Editing a nanobody against a bacterial YdhG-like protein

The starting design was a nanobody that rested all three of its binding loops, the CDRs, against a bacterial YdhG-like domain-containing protein. Every structure and binding outcome described here came from computational prediction, not measurement.

The target's sequence: MKEETIETYIQKFPENIQEILKRVREIILSCNTELEETIKYGIPTFILHGNLVHFAAYKKHLGFYPDPSGVEAFKDKLEGYTISKGGIQFLYTESIPYDLIAEITLFRVKENIEKAQKKSV

The starting nanobody: DVQLQESGGGSVQAGGSLTLSCTASGLTFSIALMGWYRQAPGKERELIATISDAGITDYKDSVQGRFIITRDNTGDNTKSTVTLQMNRLKPEDTAVYYCNTQDPDHQSETWGQGTRVTVSS

Residues are numbered sequentially along each chain, not by an antibody scheme. In CDR1, Phe29 lay against the target's Tyr65, Ile83, Ser84, Gly87 and Gln89. In CDR2, Ile56 covered the target's Lys12 and Phe13. CDR3 gathered around the target's Tyr41 and made several hydrogen bonds. Each variant was built from, and compared with, the best nanobody so far, the incumbent.

The first variant combined Y59E in CDR2 with Q102L in CDR3 and was predicted to bind far more weakly. The binder's Tyr59 had only grazed the target's Met1, but Gln102 had hydrogen-bonded to the target backbone at Tyr41 and Gly42. A leucine side chain cannot make those bonds, a plausible cost, although no reliable pose emerged to show it.

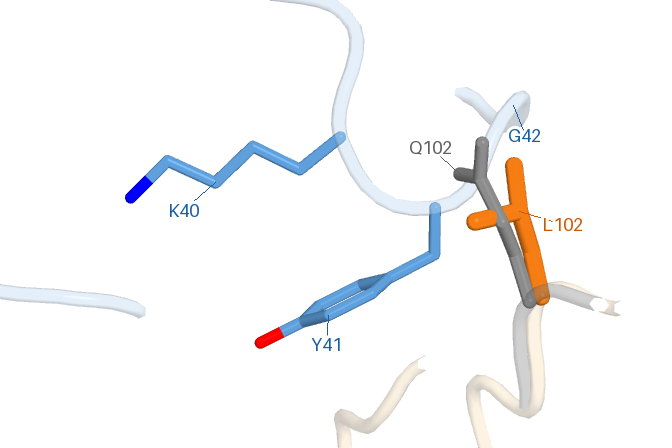
Q102L is shown with the old side chain in gray, the new one in orange, and target residues Lys40, Tyr41 and Gly42 in blue. Each close-up shows one of several predicted models, with close polar atoms joined by dashes; the text counts only contacts that most of the models share.

Next came D58E and Y59F in CDR2 with S108E in CDR3, and predicted binding was weaker. The binder's Asp58 had rested on the target's Met1. The longer glutamate formed a salt bridge with the target's Lys12 but also approached its Glu4, where repulsion may have offset the gain. The other two positions kept their faint contacts.

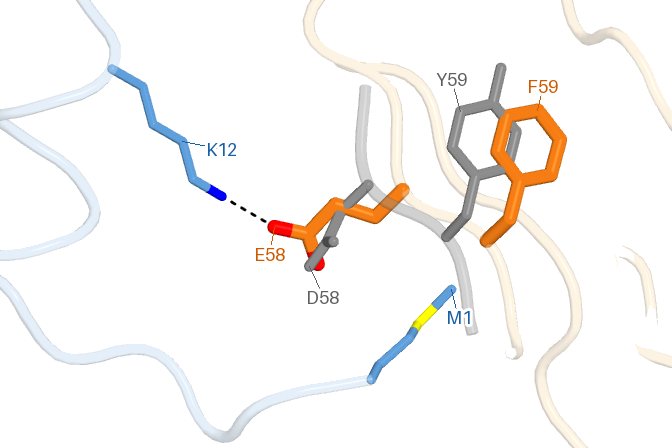
D58E and Y59F appear beside the target's Met1 and Lys12.

With T50Q and I56L, both in CDR2, the nanobody was expected to bind much more weakly. Its residue 50 largely withdrew from the target's Met1, and Leu56 kept the target's Lys12 but lost Phe13. Despite new contacts elsewhere, the binder's Asp53 also lost its hydrogen bond to the target backbone at Lys59, suggesting that CDR2 sat less snugly.

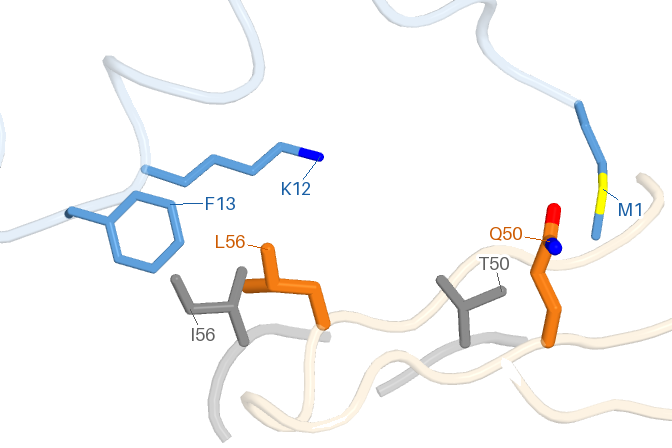
I56L and T50Q are drawn with the target's Met1, Lys12 and Phe13.

Pairing I56V with D103Q in CDR3 gave far weaker predicted binding. Valine is a carbon shorter than the isoleucine that had reached the target's Lys12 and Phe13, while the binder's Asp103 had merely brushed the target's Tyr41. Lost packing was a possible cause, but the variant could not be placed with confidence.

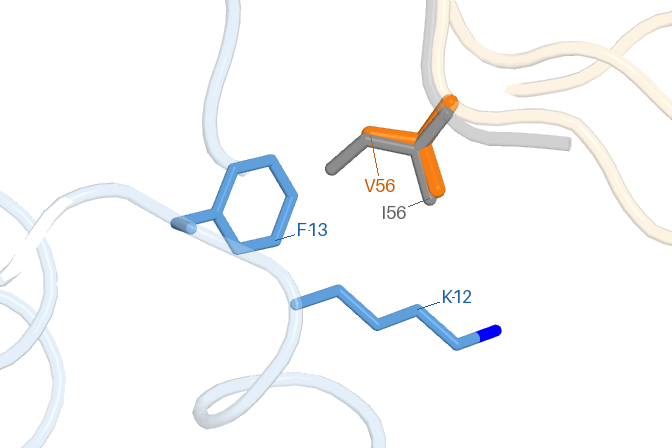
I56V is shown near the target's Lys12 and Phe13.

A variant carrying F29D and A32Y in CDR1 and D105T in CDR3 was predicted to bind far more weakly. Its Tyr32 gained packing and a hydrogen bond to the target's Tyr9. However, its Asp29 left the patch that phenylalanine had covered, and its Thr105 lost the hydrogen bonds to the target's Ser84 and Gly86. Those losses probably outweighed the new contacts.

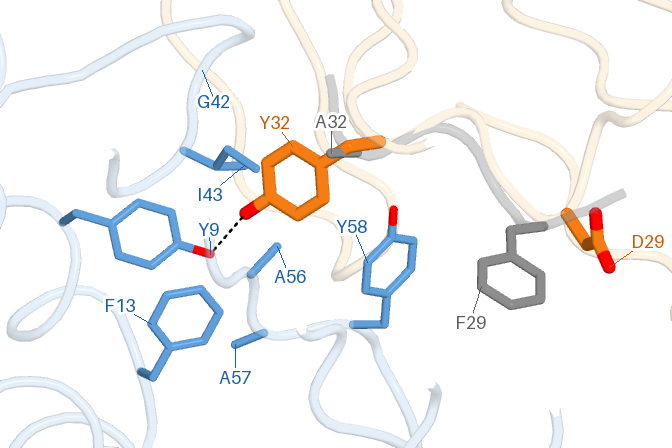
F29D and A32Y appear with target residues including Tyr9, Ile43, Ala56 and Tyr58.

F29L in CDR1 and Q107E in CDR3 yielded a nanobody predicted to bind more tightly. Its Leu29, still hydrophobic, kept most of the old patch, giving up the target's Ile83. Its Glu107 hydrogen-bonded to the target's His54 as well as Asn51, though it lay near the negative Asp67. The binder's Asp105 added a hydrogen bond to the target backbone at Gly87. The new polar contacts may have helped, but neither edit was tested alone. This variant replaced the starting design as incumbent.

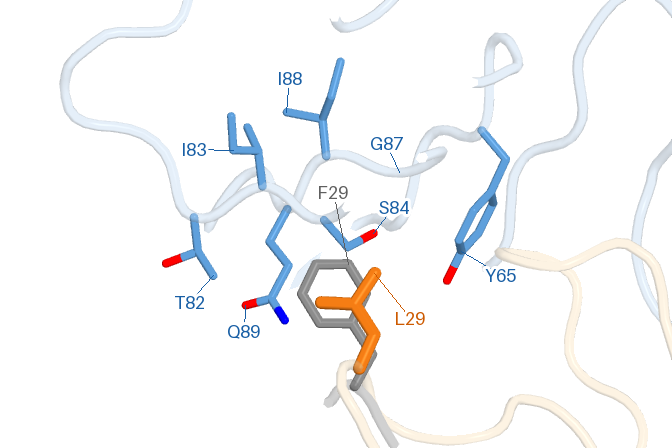
F29L is drawn among target residues including Tyr65, Ile83, Ser84, Gly87 and Gln89.

One edit in each loop, A32V, I56E and S108F, left predicted binding much weaker. The binder's Ala32 had touched the target's Tyr58, and its Ser108 had skimmed the target's Tyr41. No dependable pose resulted, though a charged glutamate seemed a poor substitute for isoleucine against the ring of the target's Phe13.

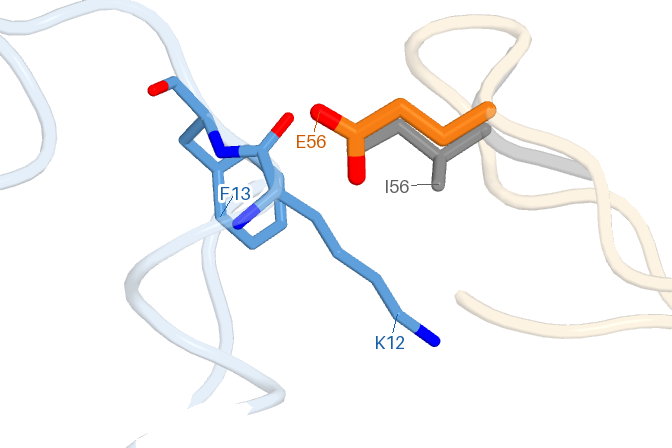
I56E is shown by the target's Lys12 and Phe13, with the variant laid onto the earlier design's pose.

The combination of L29F, D58L and E107D was expected to bind far more weakly. Phenylalanine had fitted before, so suspicion fell on the leucine, which removed a charge beside the target's Met1, and the aspartate, perhaps too short to reach the target's Asn51 and His54. The pose was too uncertain to decide.

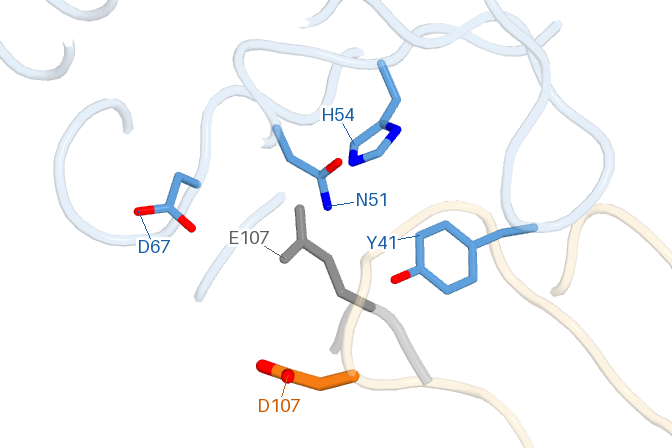
E107D, superimposed on the earlier design's pose, appears with the target's Tyr41, Asn51, His54 and Asp67.

For I56M and Y59I in CDR2 with D105S in CDR3, the prediction was much weaker binding. The binder's Asp105 had hydrogen-bonded to Ser84, Gly86 and Gly87 in a target loop. Backbone amides in such loops often suit a carboxylate, which serine lacks. Without a trustworthy pose, however, the CDR2 edits remained equally possible causes.

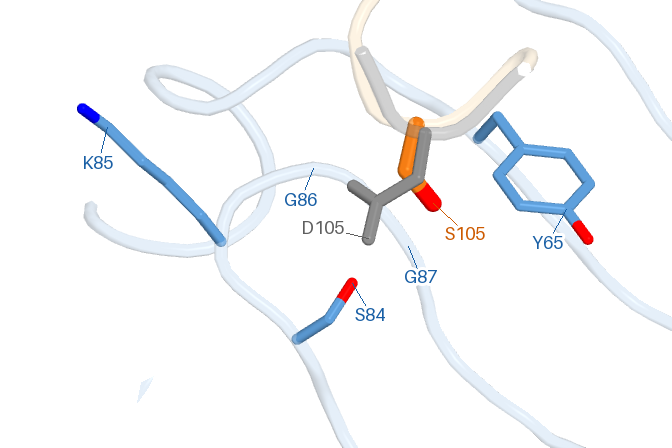
D105S is drawn beside the target's Tyr65 and its loop from Ser84 to Gly87.

A32K in CDR1, together with D105S and E107R in CDR3, was predicted to make the nanobody bind far more weakly. The same carboxylate was removed, and long, positive side chains replaced residues that had faced the target's Tyr58 and Asp67. Crowding was conceivable, but the modelling settled on no clear arrangement.

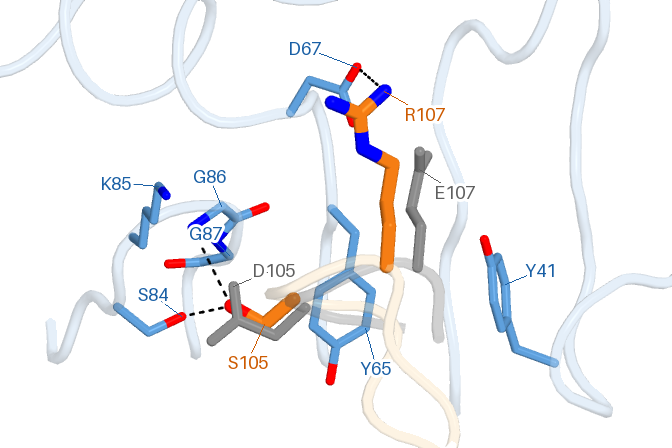
D105S and E107R appear with target residues including Tyr41, Asp67, Ser84 and Gly86.

Another variant spanned all three loops with T28I, I56T and P104Y, and its computed binding was far weaker. The binder's Thr28 had been peripheral, whereas its Pro104 had nestled among the target's Tyr41, Ile43 and Tyr65. Tyrosine may have been too bulky there, and threonine a poor replacement for isoleucine, though no firm pose supported either idea.

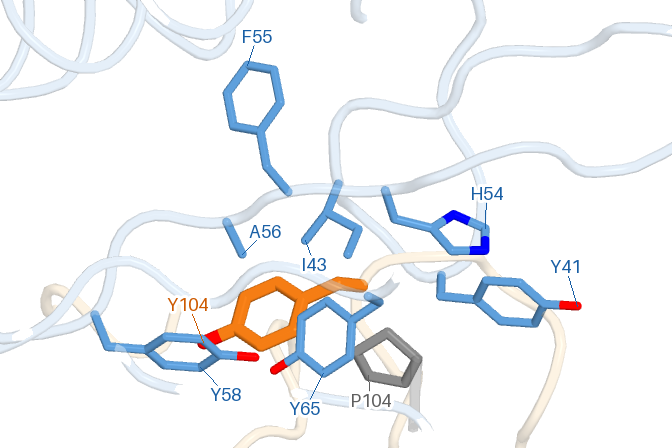
P104Y is laid onto the earlier design's pose among target residues including Tyr41, Ile43 and Tyr65.

With L29F and A32P in CDR1 and A54P in CDR2, the nanobody was predicted to bind more tightly. Its restored Phe29 added the target's Thr82, Ile83 and Ile88 to leucine's contacts. Its Pro32 reached the target's Ile43 as well as Tyr58, while its Pro54 made only glancing contact. Broader packing, and perhaps stiffer loops, apparently outweighed the loss of hydrogen bonds to the target's Gly87 and Tyr41. All three edits passed into the new incumbent.

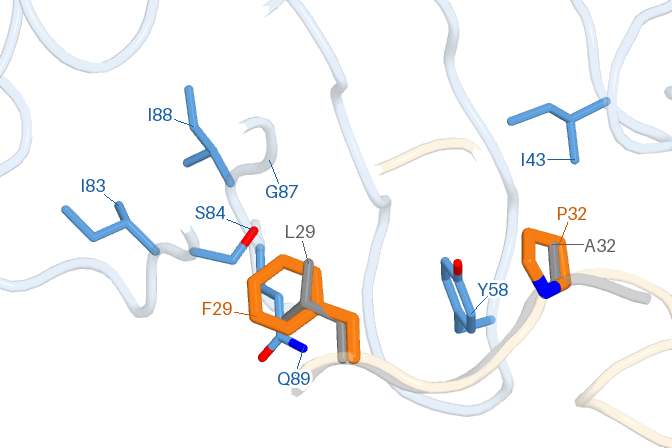
L29F and A32P are shown with target residues including Ile43, Tyr58, Ile83 and Ile88.

I31L, S52N and E107K, one in each loop, produced tighter predicted binding. The binder's Lys107 gave up the target's Asn51 but kept the hydrogen bond to His54 and formed a salt bridge with Asp67, where like charges had been neighbours. That reversal was the most evident explanation, though not an isolated one. The binder's Leu31 and Asn52 newly brushed the target's Tyr58 and Phe13, respectively, and its Pro54 settled against that same tyrosine. This variant became the incumbent.

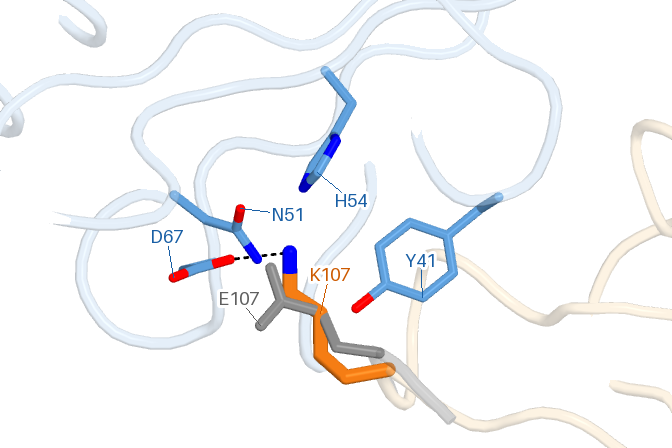
E107K is drawn with the target's Tyr41, Asn51, His54 and Asp67.

The pair S30T in CDR1 and Y59F in CDR2 was expected to bind more weakly. The binder's Thr30 kept serine's backbone hydrogen bond to the target's Tyr58 but no longer packed against it, perhaps because the extra methyl fitted poorly. Its residue 59 still only grazed the target's Met1, so contacts did not explain any cost there.

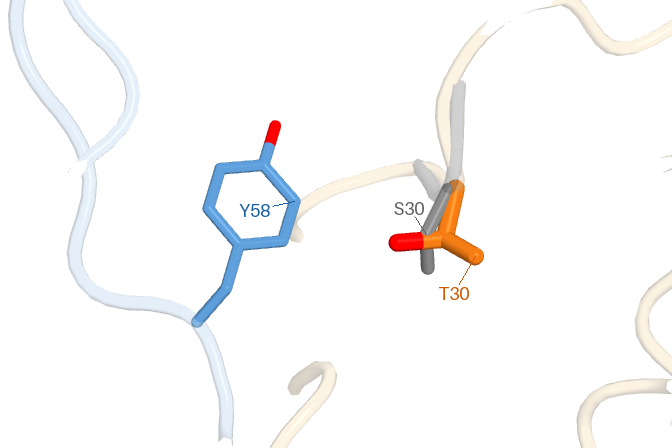
S30T appears beside the target's Tyr58.

F29H in CDR1, with D103T and D105E in CDR3, gave a variant predicted to bind far more weakly. Its more polar His29 made no lasting contact, and its Glu105 kept hydrogen bonds to the target loop but left the target's Tyr65. Its residue 103 stayed marginal. Contacts with the target's Tyr58 and Lys59 also fell away, suggesting a wider loosening.

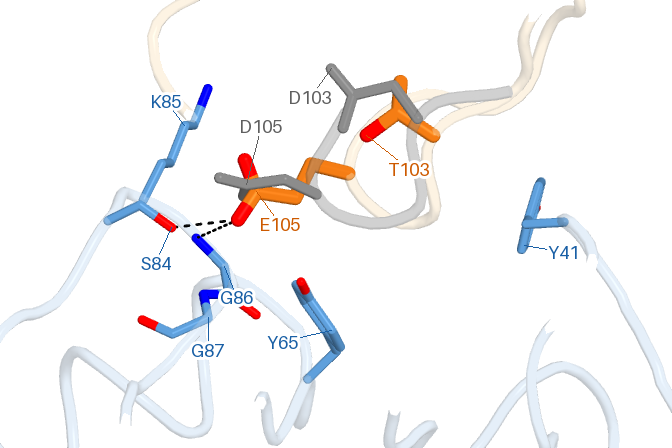
D105E and D103T are shown with target residues including Tyr41, Tyr65, Ser84 and Gly86.

The best design overall was thus the variant that introduced I31L, S52N and E107K. It differed from the start by I31L, A32P, S52N, A54P and Q107K, and was predicted to bind far more tightly, through a confidently modelled interface.

Its sequence: DVQLQESGGGSVQAGGSLTLSCTASGLTFSLPLMGWYRQAPGKERELIATINDPGITDYKDSVQGRFIITRDNTGDNTKSTVTLQMNRLKPEDTAVYYCNTQDPDHKSETWGQGTRVTVSS

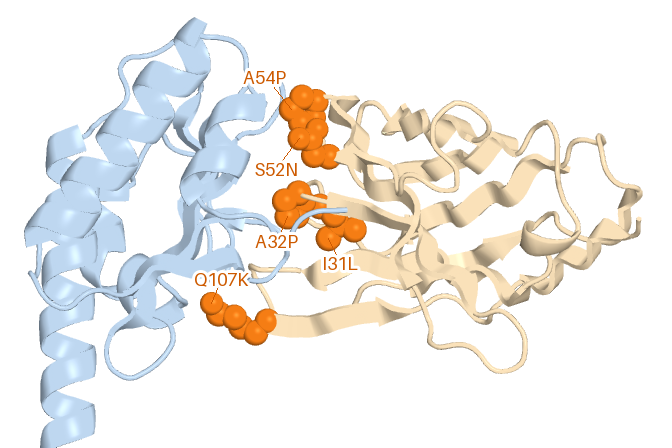
The final complex shows the target in pale blue and the binder in pale orange, with side chains that differ from the start as orange spheres.

For this target, the predictions favored a hydrophobic binder residue 29, phenylalanine or leucine, against the target's surface around Ser84 and Gln89. They favored a design with prolines at 32 and 54 beside the target's Tyr58, serine kept at 30, and isoleucine at 56 over the target's Lys12 and Phe13. In CDR3, the preferred set was Gln102 and compact Pro104 against the target's Tyr41, Asp105 bonding to the target's Ser84 and Gly86, and Lys107 pairing with the target's Asp67.

The predictions argued against polar residues at binder position 29, against tyrosine, valine or lysine at 32, and against replacing the binder's Ile56, Asp58, Tyr59 or Asp105, even conservatively. Positive charge at 107 was no guarantee, since the variant with arginine fared poorly. Because edits always came in groups, these preferences were inferences from combinations, and the favored combinations kept the existing anchors while adding packing and complementary charge around them.